The target was the endoribonuclease YbeY.

Target sequence: MIDLIARKRPPAGLRPALRASLSAAMQHFGGEEREVTVVLVGDPEIRALKLEHWGEDAATDVLSFPTWEPGDPFMPPHLGDIIISLDTAQRQAESRGHSLTREVALLASHGLTHLVGHDHPHAEGLGFEEGATGEDWQVFHDAWAAAQTGLPAGA

Starting nanobody (the binder), numbered sequentially along the chain: QVQLQESGGGLVQPGGSLRLSCAASGSILRIIFMGWYRQDPGKGRELVALIYGERGAKYAGSVKGRFTISRDNAKNTVYLEMSSLKPEDTAVYYCNAFIITEDKEADLFWGQGTQVTVSS

All structures and binding outcomes here were computed predictions, and none was checked by experiment.

The first step, Phe98→Met in the binder's CDR3, left it a stronger binder by prediction. Phe98 had rested against the target's Leu49 and Ile83. Methionine kept only Ile83, while the binder's Ala106 gained contact with the target's Val39. The flexible side chain may have let the loop settle better on this hydrophobic patch. The variant became the parent, the best design so far and the base for further changes.

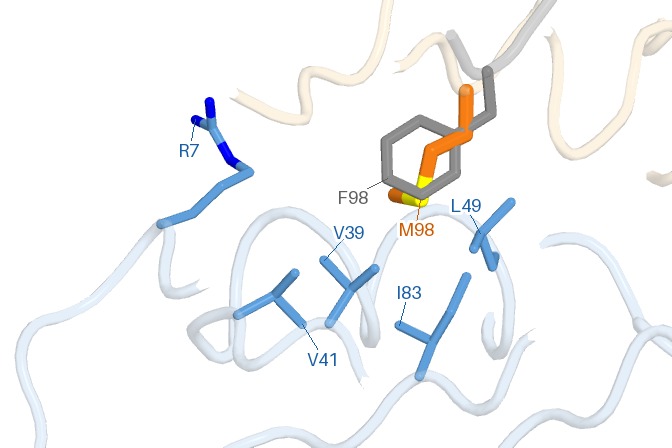
Phe98→Met, with the old side chain in gray, the new one in orange and the target's residues, including Val39, Leu49 and Ile83, in blue. Dashes in these pictures mark polar contacts in a single prediction; the discussion ignores those that don't recur across predictions.

Predicted binding strength with Ile32→Tyr in CDR1 and Arg55→Thr in CDR2 seemed far lower than the parent's. Ile32 had lain against the target's Phe65 and Asp81, and Arg55 had touched its Glu69 and formed a salt bridge with its Asp72. The variant could not be placed reliably, so crowding by tyrosine and loss of the positive charge were both only possible causes.

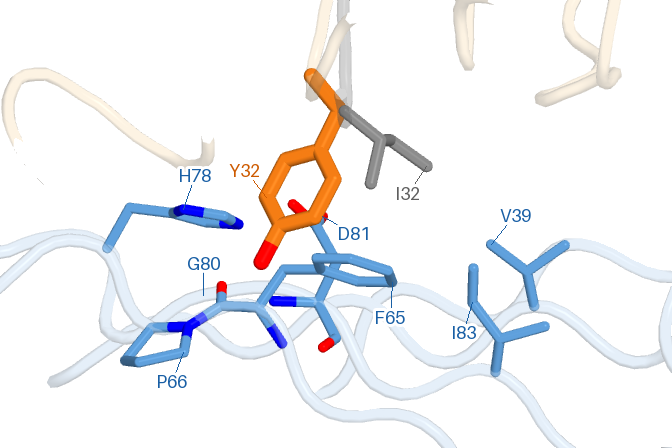
Ile32→Tyr laid onto the parent's pose, near the target's Phe65, Asp81 and Ile83.

After Arg30→Phe in CDR1 and Leu108→Ile in CDR3, modelled binding was, tentatively, much reduced. Arg30 had given a hydrogen bond to the target's Thr37 and a salt bridge to its Asp81, neither of which phenylalanine can supply. Leu108 had leaned on the target's Glu45. The missing arginine was the likelier cause on chemical grounds, but there was no dependable pose to confirm it.

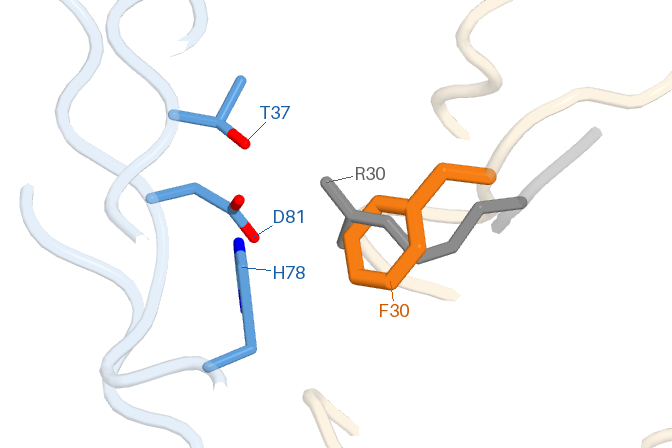
Arg30→Phe beside the target's Thr37, His78 and Asp81.

Had the binder taken on Phe33→Leu in CDR1 and Asp107→Glu in CDR3, the expected result would have been a large loss of binding. Leu33 still met the target's Leu49 and Phe65, and Glu107 still touched its Arg7, though without aspartate's salt bridge. Elsewhere, the binder's Ile32 came off the target's Phe65 and its Met98 came off the target's Ile83, suggesting a looser hydrophobic center.

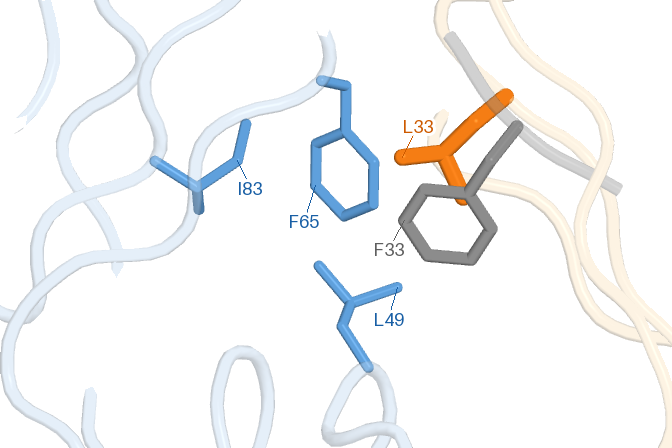
Phe33→Leu among the target's Leu49, Phe65 and Ile83.

With Ile32→Leu and Asp107→Asn, the binder's predicted hold loosened sharply. Leu32 kept the target's Asp81 but lost its Phe65, and Asn107 replaced the salt bridge to the target's Arg7 with a hydrogen bond. The binder's Tyr52 and Met98 also slipped from the target's Pro66 and Ile83, respectively. Leucine branches farther from the backbone than isoleucine and may have fitted poorly, though the two changes could not be separated.

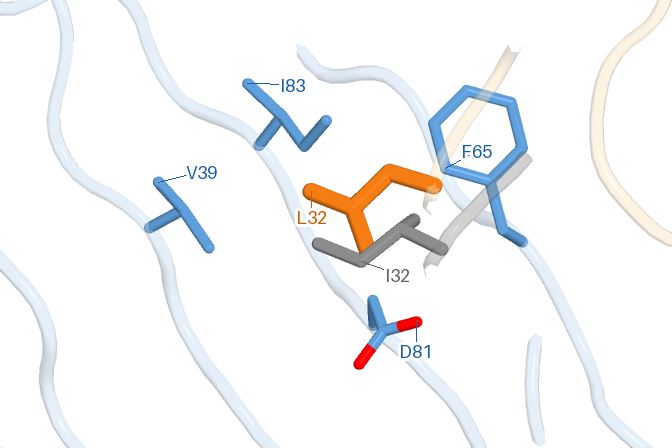
Ile32→Leu near the target's Phe65 and Asp81.

Computed binding after Asp107→Ala alone was on par with the parent's. Alanine gave up the salt bridge and only grazed the target's Arg7, so that charge pair appeared dispensable. This pointed toward binder positions 33 and 32 in the two preceding steps, without clearing glutamate or asparagine at 107. The parent kept its aspartate.

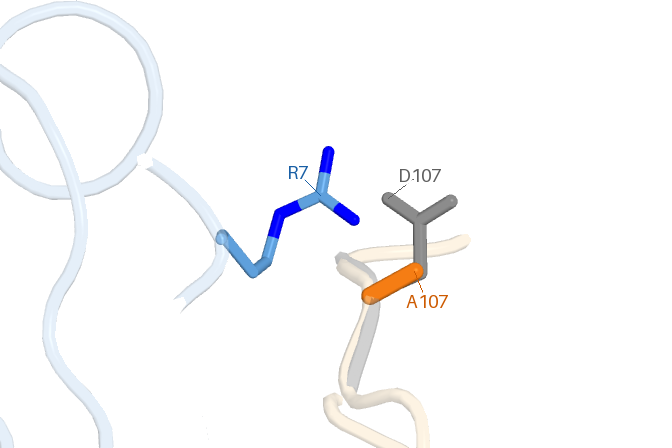
Asp107→Ala next to the target's Arg7.

Gly56→His in CDR2 together with Met98→Tyr gave a stronger predicted binder. Gly56 had hardly reached the target's Glu69, whereas histidine lay against the target's Pro66 and Pro70 and hydrogen-bonded to the backbone of its Trp68. Tyr98 traded the target's Ile83 for Leu49 and hydrogen-bonded to its Glu45. The pose shifted, bringing the binder's Arg30 into a hydrogen bond with the target's His78 and breaking the salt bridge from the binder's Arg55 to the target's Asp72. Both new rings combined packing with polar bonding, so either could have helped. Both entered the parent.

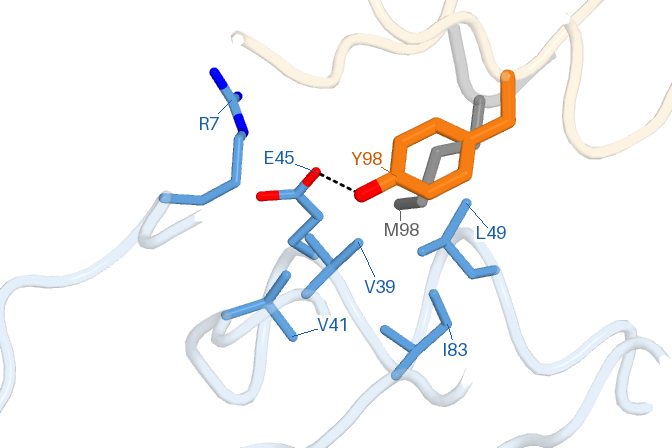
Met98→Tyr among the target's Glu45, Leu49 and Ile83.

With Ile32→Trp and Phe33→Trp, computed binding strength seemed far below the parent's. The original residues had both covered the target's Phe65, with Ile32 also reaching its Asp81 and Phe33 its Leu49. No trustworthy pose emerged. Adjacent indole rings were probably too bulky for this surface.

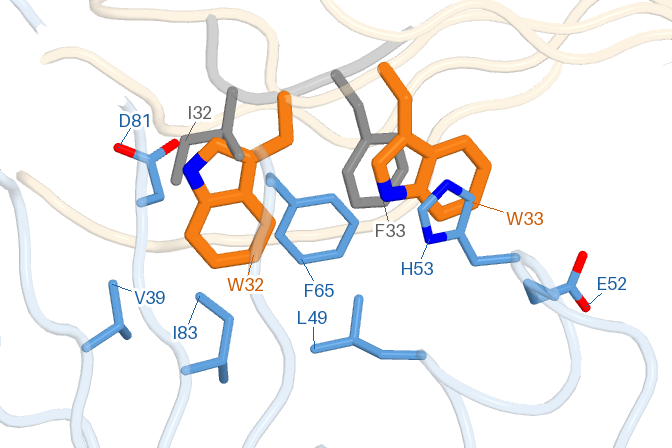
Ile32→Trp and Phe33→Trp near the target's Leu49, Phe65 and Asp81.

Following Tyr98→Lys and Asp107→Glu, predicted binding was, tentatively, greatly reduced. Tyr98 had engaged the target's Glu45 and Leu49, and Asp107 had paired with its Arg7, but the variant's placement was uncertain. Lysine could in principle pair with Glu45, yet its charge may have been costly in largely hydrophobic surroundings. Glu107 had now appeared in two badly weakened variants, so it also remained suspect.

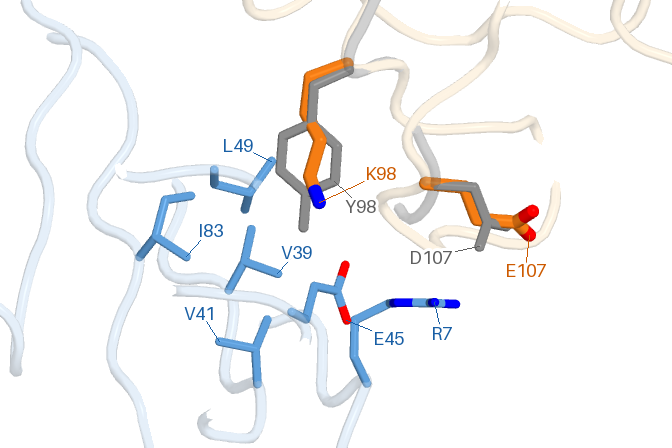
Tyr98→Lys and Asp107→Glu laid onto the parent's pose, near the target's Arg7, Glu45 and Leu49.

Had the binder adopted Ile32→Val and, in CDR2, Tyr59→Arg, essentially no change in binding would have been expected. Valine preserved the contacts with the target's Phe65 and Asp81, and Arg59 rested on the target's Trp54, which tyrosine had only brushed. Set against the leucine, tyrosine and tryptophan variants, this suggested that position 32 suited a compact, β-branched side chain. Neither change was kept.

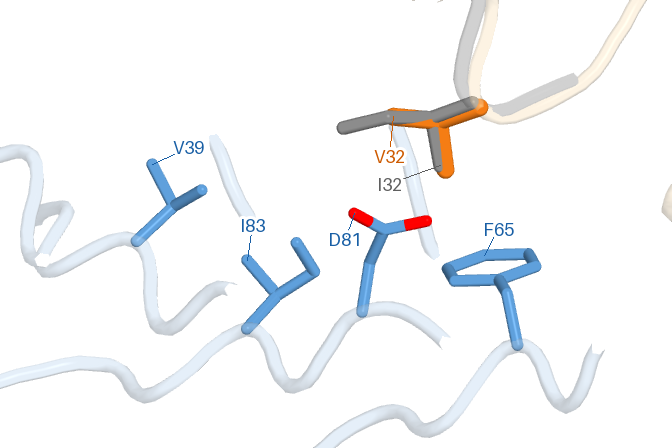
Ile32→Val beside the target's Phe65 and Asp81.

With Tyr52→Ile in CDR2 and Asp107→Trp, the modelled grip on the target loosened. Tyr52 had spanned the target's Phe65 and Pro66, but isoleucine reached only Phe65. Trp107 lay against the target's Arg7 without a salt bridge. The binder's Glu54 and Arg55 also lost their backbone hydrogen bonds to the target's Glu69, although Arg55 regained the target's Asp72. The flat tyrosine ring may have helped seat CDR2.

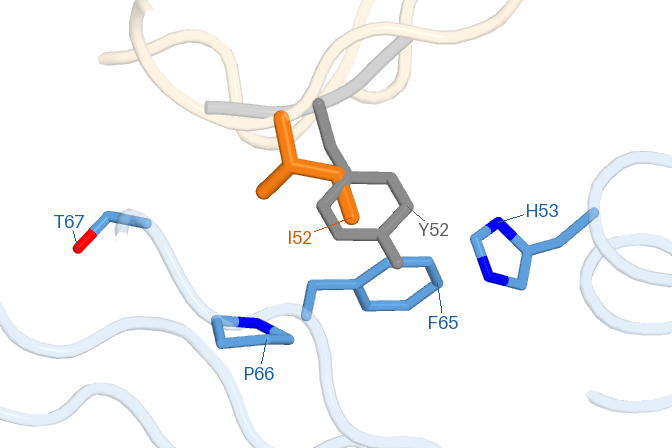
Tyr52→Ile near the target's Phe65 and Pro66.

Predicted binding after Tyr52→Arg and Tyr98→Leu was far worse than the parent's. These changes removed the ring facing the target's Phe65 and Pro66 and the ring bridging its Glu45 and Leu49. With no credible pose, the cause stayed open. Methionine had worked at 98 without a ring, which made a charge in the nonpolar site at 52 the more plausible problem.

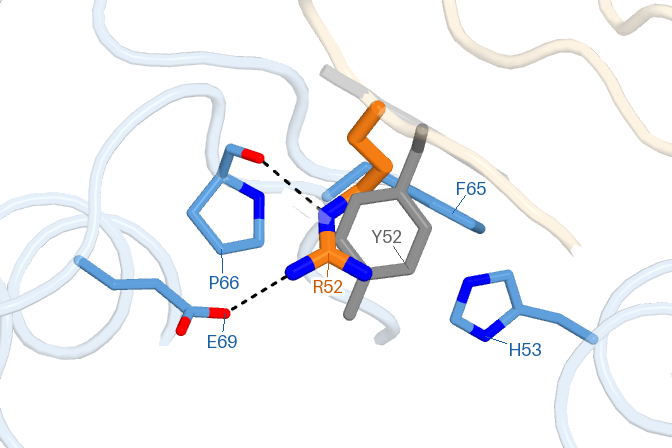
Tyr52→Arg near the target's His53, Phe65 and Pro66.

Lys58→Asp in CDR2 with Ala106→Glu in CDR3 left a much weaker binder in the prediction. Lys58 had lain along the target's Trp54, while the shorter aspartate only skimmed its His53. Glu106 kept alanine's backbone hydrogen bond to the target's Arg7, added a salt bridge to it and touched the target's Val39. However, CDR2 lost its backbone bonds to the target's Glu69. An acid at 58 may have been unwelcome near the target's Glu56, or a charge at 106 beside its Val39.

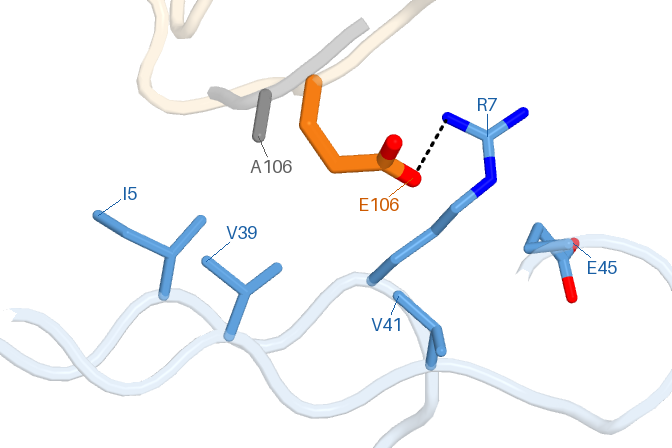
Ala106→Glu among the target's Ile5, Arg7 and Val39.

With Gly53→Ser in CDR2 and Leu108→Pro, modelled binding strength seemed far lower than the parent's. Gly53 had sat just at the edge of the target's Pro66, Thr67 and Glu69. Serine hydrogen-bonded to Glu69, but the binder's Arg55 and His56 lost their bonds to the target's Glu69 and Trp68, respectively. Position 108 made only faint contacts before and after. Replacing a flexible glycine or introducing a rigid proline could each have distorted a loop.

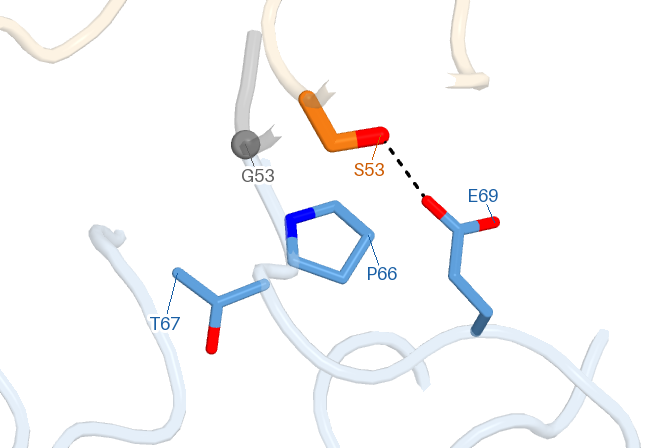
Gly53→Ser beside the target's Pro66, Thr67 and Glu69.

After Leu29→Arg in CDR1 and Glu105→Tyr in CDR3, predicted binding was tentatively improved. Leu29 had made no consistent contact, whereas arginine formed a salt bridge with the target's Asp3. Tyr105 replaced glutamate's salt bridge to the target's Arg7 with packing, a role that suits an aromatic ring beside a guanidinium group. The binder's Lys104 also gained the target's Ile5, while its Arg30 lost the bond to the target's Thr37. The individual contributions were unresolved, and both changes joined the parent.

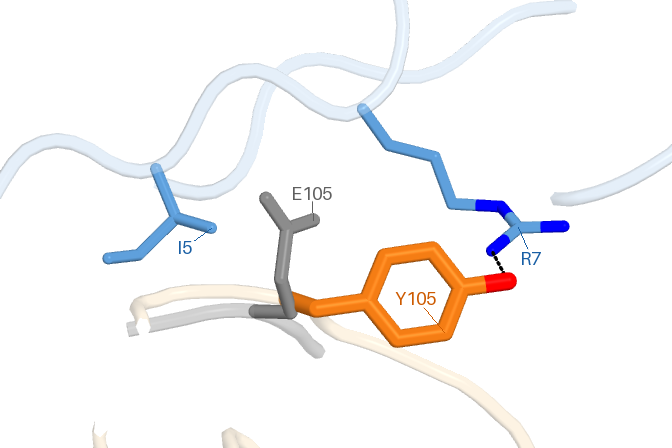
Glu105→Tyr next to the target's Ile5 and Arg7.

Had the binder taken on Ala106→Tyr alone, the computed result would have been a large loss of binding. Ala106 had hydrogen-bonded to the target's Arg7 through its backbone, and the tyrosine variant had no reliable pose. Since that bond requires no particular side chain, the likely trouble was too little room for a ring.

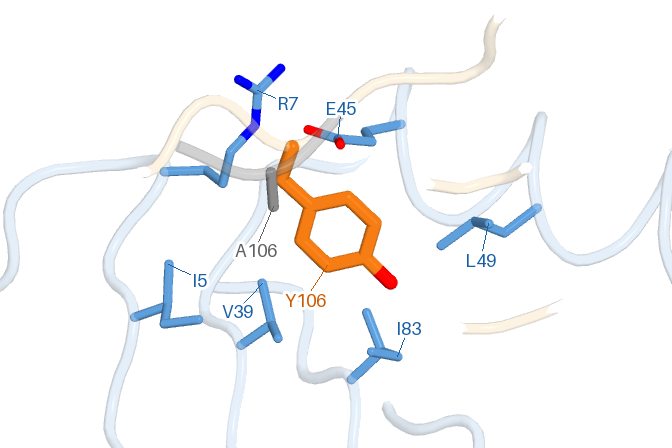
Ala106→Tyr among the target's Ile5, Arg7, Val39 and Glu45.

With Glu54→Gly in CDR2 and Tyr98→Phe, the binder's predicted hold was about unchanged. Gly54 retained the backbone hydrogen bond to the target's Glu69, showing that this bond did not need the glutamate side chain. Phe98 lost the target's Glu45, kept its Leu49 and picked up its Ile83. Hydrophobic packing may have made up for the missing hydroxyl, though the two changes could also have offset each other. The parent stayed as it was.

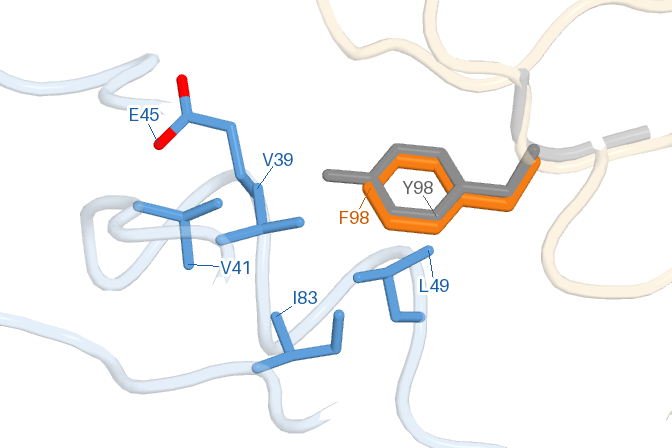
Tyr98→Phe among the target's Glu45, Leu49 and Ile83.

Expected binding after Tyr98→Phe with Ile100→Trp in CDR3 was far worse than the parent's. Ile100 had nestled against the target's Ile5, and the variant could not be positioned with confidence. Because Phe98 had been tolerated in the previous step, the bulk of tryptophan was the likelier cause.

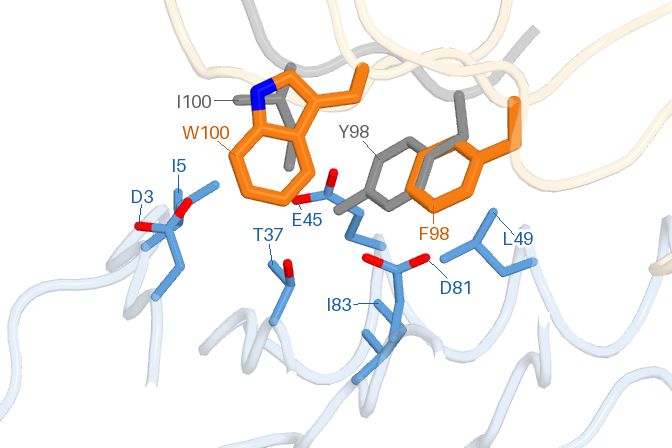
Tyr98→Phe and Ile100→Trp near the target's Ile5, Leu49 and Ile83.

The best design overall carried Leu29→Arg, Gly56→His, Phe98→Tyr and Glu105→Tyr. It had a confidently modelled interface and was predicted to bind far better than the starting nanobody.

Final sequence: QVQLQESGGGLVQPGGSLRLSCAASGSIRRIIFMGWYRQDPGKGRELVALIYGERHAKYAGSVKGRFTISRDNAKNTVYLEMSSLKPEDTAVYYCNAYIITEDKYADLFWGQGTQVTVSS

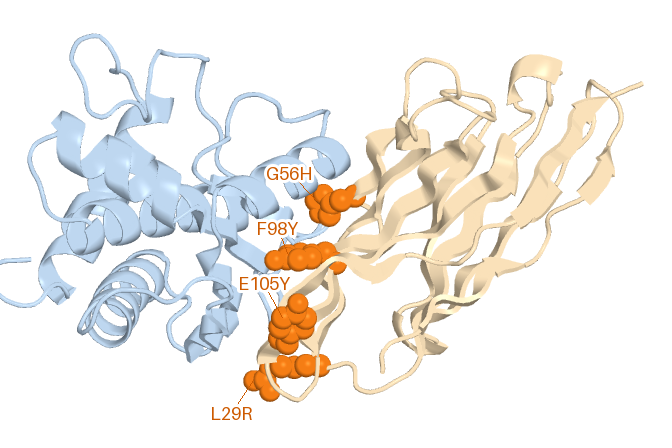
The whole final complex, with the target in pale blue, the binder in pale orange and the side chains that differ from the start as orange spheres.

The predictions favored close-fitting hydrophobic side chains over the target's Phe65, Leu49, Ile83 and Ile5. On the binder, that meant isoleucine or valine at 32, phenylalanine at 33, tyrosine at 52, isoleucine at 100 and a small residue such as alanine at 106. Position 98 accepted tyrosine, methionine or phenylalanine, with tyrosine also reaching the target's Glu45.

Around this center, they favored binder arginines at 29 and 30 facing the target's Asp3 and Asp81, and a tyrosine at 105 against its Arg7. In CDR2, the preferred design had Gly53, Lys58 paired with the target's Glu56, and His56 against the target's Pro66–Pro70 loop, with backbone bonds to its Glu69. The salt bridge from binder position 107 appeared optional.

The predictions disfavored large rings at binder positions 32, 100 and 106, charges at 52 and 98, and proline at 108. A new salt bridge or hydrogen bond was no guarantee of gain when other contacts slipped. Most of these preferences were inferred from paired changes, and the clearest single warning was against bulk at 106.